Designing an antibody Fv against a bacterial aspartyl protease

The target is a bacterial aspartyl protease, or one domain of it: MVILNRADQVLVERGYITEEQVRSLTLEDVLVDTGATTLCLPKEAIEQLGLKLLREVDVNTAMGVSTARIFQDAKISLLDREGTFECLELPGGKNALLGVIPLEALGIELDLQKQKLHVLPITSSDTYLTIL

The starting Fv and first template, with VH and VL each numbered sequentially: VH: DVQLQESGPSLVKPSQTLSLTCSVTGDSITLGQWSWIRKFPGNRLEYMGYVYQGDKALYNPSLKSRISITRDTSKNQYYLDLNSVTTEDTATYYCANYSLDYWGQGTLVTVSA VL: DIVLTQSPATLSVTPGNSVSLSCRASQSVDFYLHWYQQKSHESPRLLIKYAKTLESGIPSRFRGRGRGTRFRLSINSVETEDFGMYFCQQDDGYLPTFGGGTKLEIK

Folding the sequences together gives this model.
Amino acid sequence: MVILNRADQVLVERGYITEEQVRSLTLEDVLVDTGATTLCLPKEAIEQLGLKLLREVDVNTAMGVSTARIFQDAKISLLDREGTFECLELPGGKNALLGVIPLEALGIELDLQKQKLHVLPITSSDTYLTIL
Amino acid sequence: DVQLQESGPSLVKPSQTLSLTCSVTGDSITLGQWSWIRKFPGNRLEYMGYVYQGDKALYNPSLKSRISITRDTSKNQYYLDLNSVTTEDTATYYCANYSLDYWGQGTLVTVSA
Amino acid sequence: DIVLTQSPATLSVTPGNSVSLSCRASQSVDFYLHWYQQKSHESPRLLIKYAKTLESGIPSRFRGRGRGTRFRLSINSVETEDFGMYFCQQDDGYLPTFGGGTKLEIK
């Protein structure tokens, strides 16, 4: 899965930076979790991408209430599909989590029996649009 | 605990290159973005630029033709080179992480004939 | 460039009194505005992140507020250790920029 900072792409469009200066990351070990709602990224990935804080939220943990951070402008590319999402910071995690929202928005479904991802069919003349 | 420390000459002659080193401990500079900032006499702060992954850098446009920010990840150090300095480049120079919550002590560099 | 204008340039106060410092941005920076304290011969110290979030170890007499283009830093019951320079800084735009600073000095 390729992730880039969408806000950096806007800076390219405005002439402030070049395409090579867009911060990006390739993650090979992405966990698909239909029990999760959002895209979740390790703190290190968020720092490398330079994603901006969007908001903080309270979460219930085994150790009590804690604060989690949500970042914006993560543009992901997976299986020839792309979309821009907010993401939850994983404060101890090493892997990215791909939850329900990005899966549905990209038109990707999980085959649990084969543990594979399937892209929903579209024709070459059409642009795939997920309305969720 | 992240710590940053600037080092280099305290006096540079006009038209020469100002060269500084930032040594980082407690974190790796391989990830993230690593900054140089300067404070002029009269307390004006200027963000100079940063270096990041792939040895790429982004510079303040006012300095773009004169500035270079580079890194050596094996030494966990990053560097500032400012070419063709004048007395107006006299300032205290700081290294800092991108979010500007960890700063070095600062080093005063005087540009004087 | 996003210009940050701080006022007043100098603020004289008797310890124990409260003060309020202003920072105005030339365009909206949403909540991406931060406050720093710098004492003589020290590096800047982050006080307030994201307009109103107090950094760990910073006394609760410091308070930030604002969003968009107008921001304030308040210090309730100023202590002698609070004298020095105060800067606002934004990181919403292309590059971070700083305000011109407010000097807080003893009256």

All structures and changes in binding described here are computed predictions, not measurements.

1. Problem: In CDR-H2, VH Tyr50 grazes target Arg23 and VH Leu58 rests on target Ile17. In CDR-L3, VL Asp92 holds target Lys52 by a salt bridge and a backbone hydrogen bond. Does changing VH Tyr50 to Gln, VH Leu58 to Val and VL Asp92 to Tyr improve predicted affinity? Solution: No, it is far poorer, and the candidate cannot be placed reliably. Tyrosine cannot form the salt bridge, but any of the changes could be responsible.

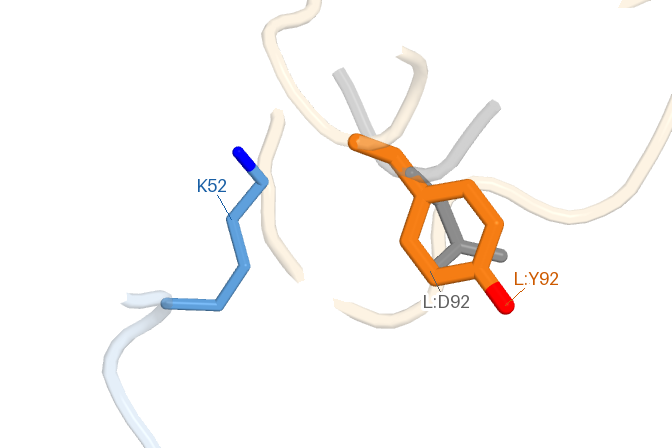
VL Asp92 to Tyr beside target Lys52, with the old side chain gray, the new one orange and the target's residues blue. Throughout, dashed lines are the polar contacts of just the one model drawn; the text follows the consensus of the predictions, so the two can differ.

2. Problem: VL Phe31, in CDR-L1, lies against target Leu54. Is VL Phe31 to Leu neutral for predicted binding? Solution: No, it is highly detrimental, leaving the binding position uncertain. Leucine is also hydrophobic, so the ring's size or flat shape may be what counts.

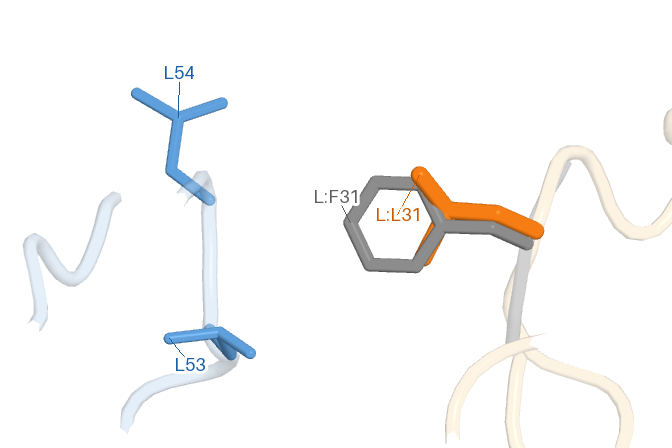
VL Phe31 to Leu, laid onto the template's pose, near target Leu53 and Leu54.

3. Problem: VH Tyr98, in CDR-H3, just brushes target Arg23. What does VH Tyr98 to Leu do to predicted target engagement? Solution: Probably much weaker engagement, with no dependable model of the complex. So light a contact does not explain the loss, though the ring may support neighboring loops.

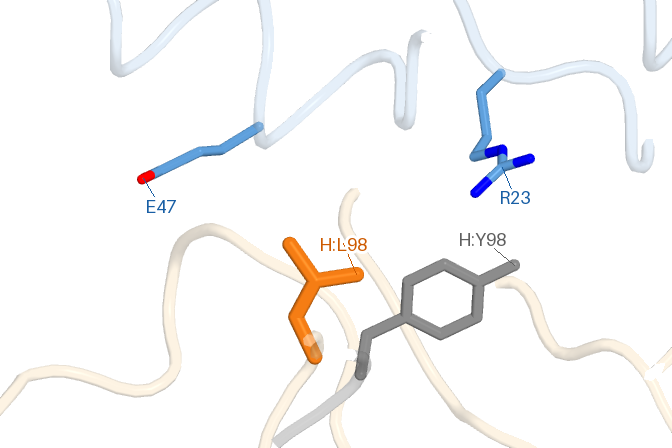
VH Tyr98 to Leu near target Arg23 and Glu47.

4. Problem: VH Lys56, in CDR-H2, leans on target Glu20 and hydrogen-bonds to its backbone. Does VH Lys56 to Phe give better predicted affinity than the template has? Solution: No, far poorer, and no clear arrangement emerges. A rigid ring with no hydrogen-bond donor probably suits this polar, acidic spot badly.

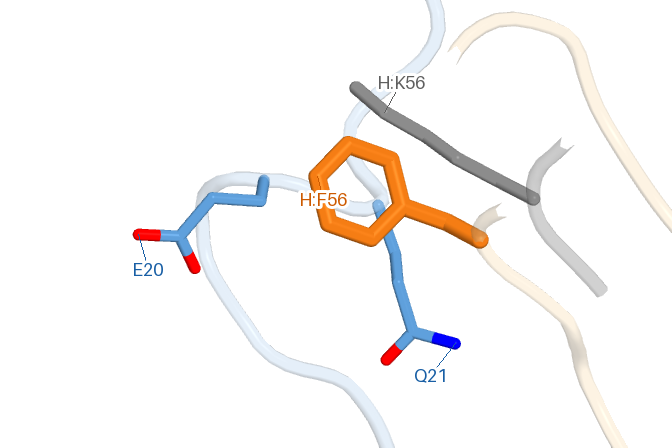
VH Lys56 to Phe near target Glu20 and Gln21.

5. Problem: VH Tyr52, in CDR-H2, sits against target Arg23 and hydrogen-bonds to the backbone of target Gln21. Is VH Tyr52 to Arg a neutral change? Solution: No, it is predicted to be detrimental, and the docking becomes doubtful. A positive charge next to target Arg23 may be repelled.

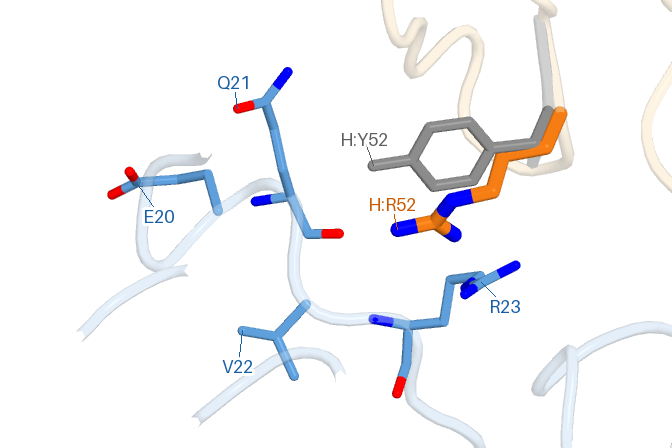
VH Tyr52 to Arg, laid onto the template's pose, near target Glu20, Gln21, Val22 and Arg23.

6. Problem: VH Ser99, in CDR-H3, has no lasting contact with the target. How is VH Ser99 to Arg expected to affect engagement? Solution: Probably stronger engagement, and this candidate becomes the template. The arginine hydrogen-bonds to the backbone of target Leu51, in a loop just past a helix. Its length likely brings a donor to a carbonyl that serine cannot reach.

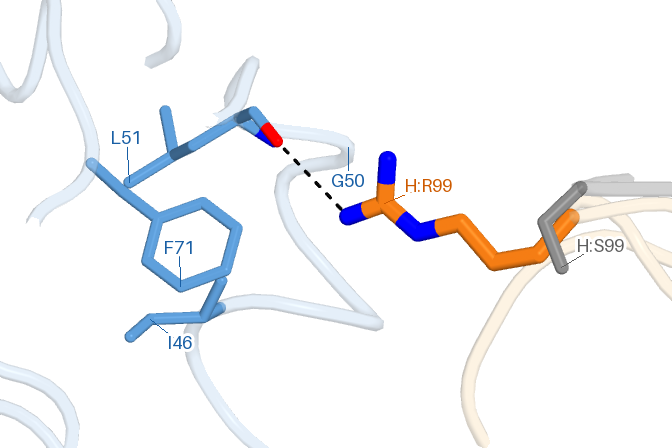
VH Ser99 to Arg near target Ile46, Gly50, Leu51 and Phe71.

7. Problem: VH Tyr50 skims target Arg23, VL Tyr50 in CDR-L2 rests on target Leu53, and VL Tyr94 in CDR-L3 covers target Tyr16 and Ile17. Do VH Tyr50 to Trp, VL Tyr50 to Glu and VL Tyr94 to Trp together raise predicted affinity? Solution: No, it is far poorer, with no trustworthy placement. The larger rings may crowd the interface, and glutamate is a poor partner for leucine, but the effects cannot be separated.

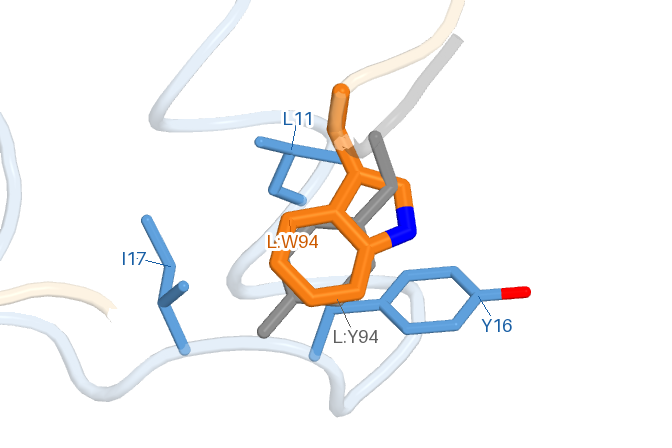
VL Tyr94 to Trp near target Leu11, Tyr16 and Ile17.

8. Problem: VH Gln33, in CDR-H1, lies along target Arg23 and hydrogen-bonds to it and to the backbone of target Glu47 and Gln48. VH Arg99 bonds to the target's Leu51 backbone, while VL Thr53, in CDR-L2, grazes target Glu56. Is changing VH Gln33 to Val, VH Arg99 to Ser and VL Thr53 to Ser neutral for predicted binding? Solution: No, it is detrimental. The Fv shifts, and CDR-H2 loses contacts with target Glu20, Gln21 and Arg23. The valine rests on target Gln48, VH Ser99 hydrogen-bonds to target Lys43 and Glu47, and VL Ser53 to target Glu56. These new contacts apparently cannot replace the old bonds to the target's backbone.

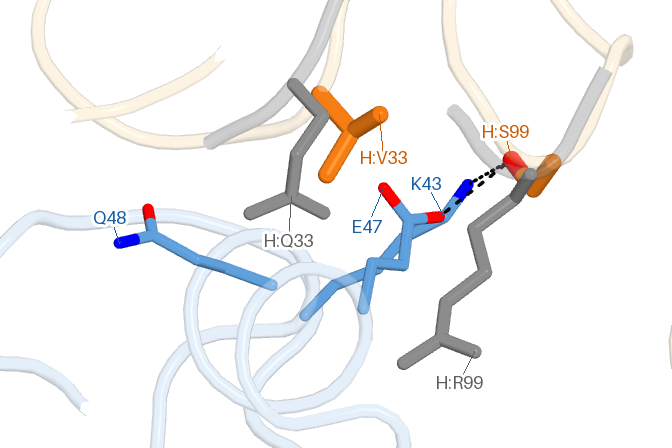
VH Gln33 to Val and VH Arg99 to Ser near target Lys43, Glu47 and Gln48, with the old binder laid onto the new pose.

9. Problem: VL Asp92 pairs with target Lys52. What is the predicted consequence of VL Asp92 to Glu? Solution: Probably no change in engagement, so the template stays. The salt bridge and backbone hydrogen bond both survive, and VL Tyr94 picks up target Leu11. The flexible lysine seems to accept either length of acid.

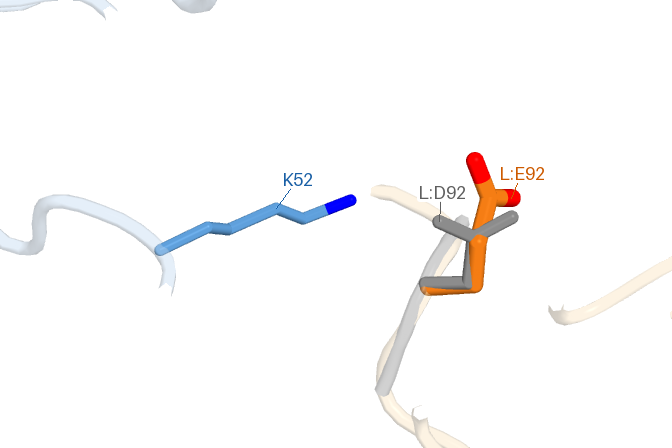
VL Asp92 to Glu beside target Lys52.

10. Problem: VH Gly32, in CDR-H1, lightly meets target Glu47 and Gln48. Does VH Gly32 to Ala improve predicted affinity? Solution: No, it is about equal, and the template keeps its glycine. The alanine makes no persistent target contact, so its methyl group appears to be merely tolerated.

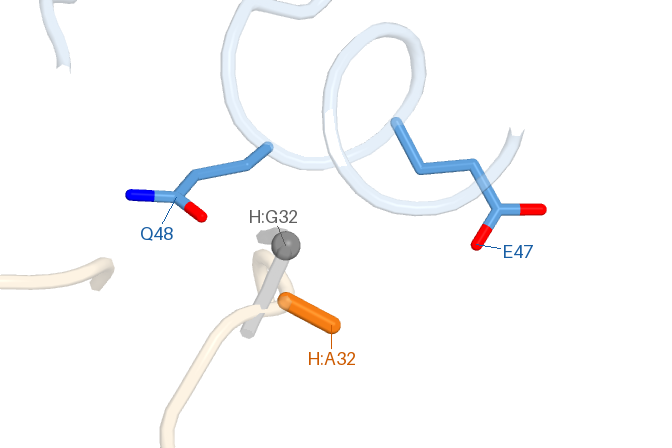
VH Gly32 to Ala near target Glu47 and Gln48.

11. Problem: VH Gln53, in CDR-H2, hydrogen-bonds to target Gln48, and VL Gly93, in CDR-L3, has no regular target partner. Is the pair VH Gln53 to Lys and VL Gly93 to Asp neutral for predicted binding? Solution: No, it is beneficial, and both enter the template. The lysine bonds to the backbone of target Ser24, and the aspartate grazes target Leu11. VH Tyr52 gains contacts with target Gln48, and VL Tyr94 with target Leu11, while VH Lys56 stops resting on target Glu20. The benefit may come from this wider resettling, and neither change can be credited alone.

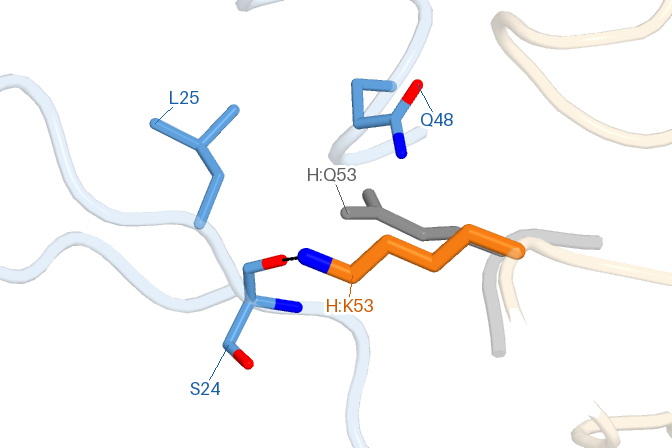
VH Gln53 to Lys near target Ser24, Leu25 and Gln48.

12. Problem: VH Arg99 donates a hydrogen bond to the backbone of target Leu51. What should VH Arg99 to Phe do to modelled engagement? Solution: Probably much weaker engagement, with the Fv's position unresolved. Phenylalanine offers bulk but no donor, which suggests this position needs polar reach.

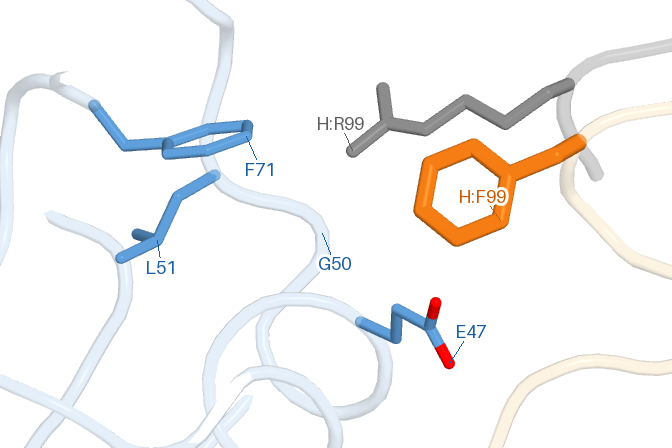
VH Arg99 to Phe near target Glu47, Gly50, Leu51 and Phe71.

13. Problem: VH Leu58 makes a hydrophobic contact with target Ile17. Does VH Leu58 to Ser give better predicted affinity? Solution: No, far poorer, and the modelled complex is unreliable. Small, polar serine may leave a gap against the target or within the Fv itself. Candidate 1 also shortens this side chain, though alongside other changes.

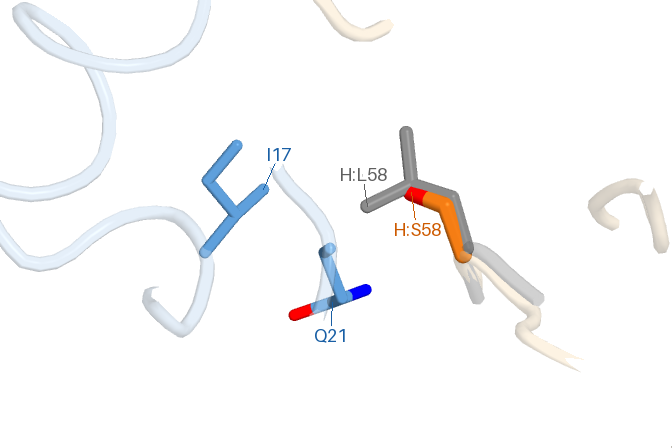
VH Leu58 to Ser near target Ile17 and Gln21.

14. Problem: VL Asp92 meets target Lys52 through both its backbone and its charge. Is VL Asp92 to Leu neutral for predicted binding? Solution: No, it is highly detrimental. The backbone hydrogen bond remains, but the salt bridge goes, as does the contact of VH Leu31 with target Glu44. Since glutamate is tolerated here, negative charge is the likely requirement.

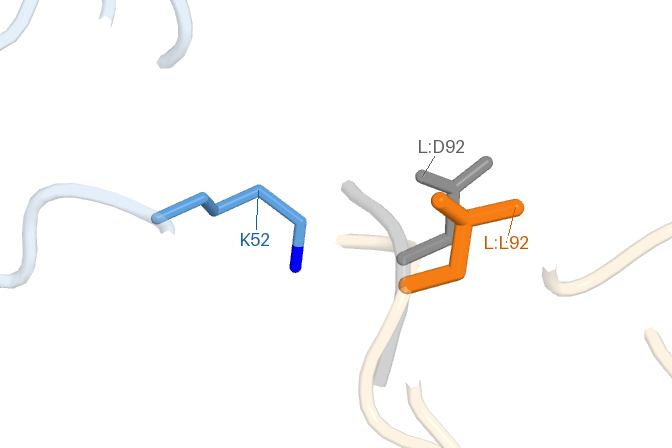
VL Asp92 to Leu beside target Lys52.

15. Problem: VH Tyr52 now lies against target Arg23 and Gln48 and hydrogen-bonds to the backbone of target Ser24 and Gln48. Its CDR-H2 neighbors VH Gly54 and VH Asp55 make no sustained target contact. What is predicted for VH Tyr52 to Ala, VH Gly54 to Glu and VH Asp55 to Asn together? Solution: Probably stronger engagement, and all three join the template. The alanine and glutamate stay clear of the target, and the asparagine only brushes target Gln21. VH Tyr50 gains a hydrogen bond to target Arg23, and VH Lys56 settles against target Gln21. Meanwhile VH Lys53, VH Leu58 and VL Phe31 lose their target contacts, and VH Asp27 nears the like-charged target Glu47. Removing the ring may let the loop reseat, but these mixed contacts do not clearly explain the gain, and no change is isolated.

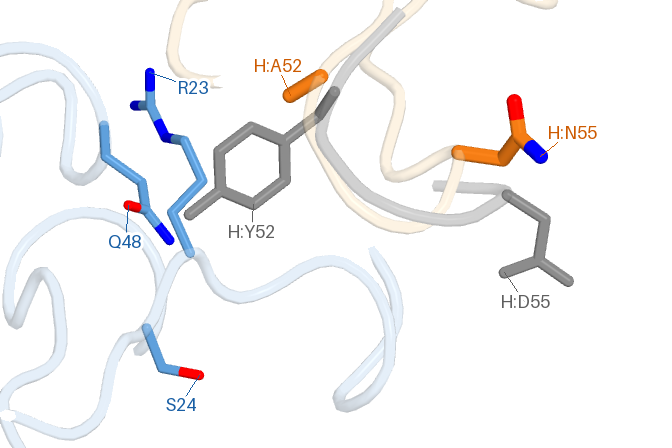
VH Tyr52 to Ala and VH Asp55 to Asn near target Arg23, Ser24 and Gln48.

16. Problem: VH Gln33 links target Arg23 to the backbone of target Glu47 and Gln48. Does VH Gln33 to His improve predicted affinity? Solution: No, it is poorer. Histidine keeps the bonds to target Arg23 and Glu47 but only rests against target Gln48. VH Lys53 gains a bond to that residue and VH Asp27 leaves target Glu47, yet neither compensates. Glutamine's flexible amide probably reaches both backbone groups better than a ring can.

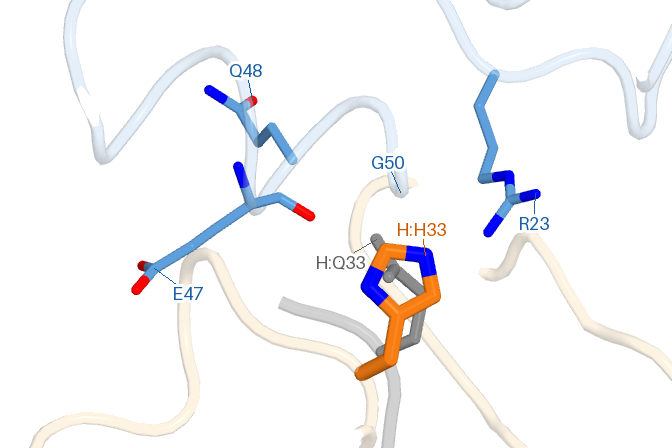
VH Gln33 to His near target Arg23, Glu47, Gln48 and Gly50.

The best design is candidate 15, with a confidently modelled interface and far better predicted binding than the start: VH: DVQLQESGPSLVKPSQTLSLTCSVTGDSITLGQWSWIRKFPGNRLEYMGYVAKENKALYNPSLKSRISITRDTSKNQYYLDLNSVTTEDTATYYCANYRLDYWGQGTLVTVSA VL: DIVLTQSPATLSVTPGNSVSLSCRASQSVDFYLHWYQQKSHESPRLLIKYAKTLESGIPSRFRGRGRGTRFRLSINSVETEDFGMYFCQQDDDYLPTFGGGTKLEIK

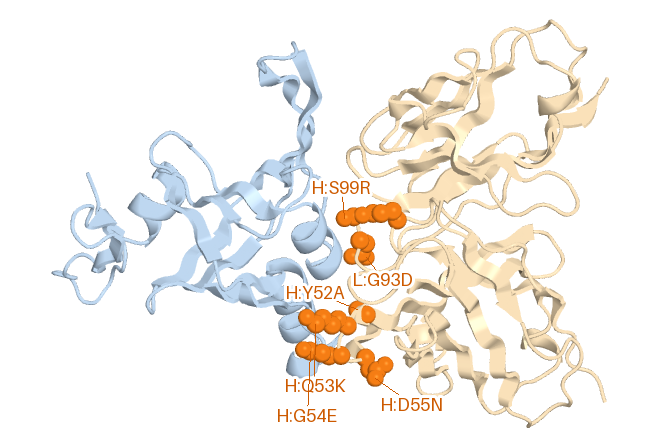
The final complex, with the target pale blue, the binder pale orange and the side chains that differ from the start as orange spheres.

Against this target, the predictions favor polar side chains that reach exposed backbone: glutamine at VH 33 for target Glu47 and Gln48, arginine at VH 99 for target Leu51, and lysine at VH 56, which ends up bonded to target Val22 and Ser24. They also favor an acid, Asp or Glu, at VL 92 opposite target Lys52.

Tyrosines carry much of the rest. VH Tyr50 and VH Tyr98 hydrogen-bond to target Arg23, VL Tyr32 and VL Tyr50 hold the target's Lys52 and Leu53 loop, and VL Tyr94 covers target Leu11 and Tyr16. VL Phe31 and VH Leu58 look worth keeping, although their target contacts fade in the final model. VH 52 can be small, at least alongside VH Glu54 and VH Asn55.

The predictions disfavor hydrophobic replacements at VH 56, VH 99 and VL 92, leucine for the rings at VL 31 and VH 98, serine at VH 58, histidine at VH 33, and arginine at VH 52 beside the target's own Arg23.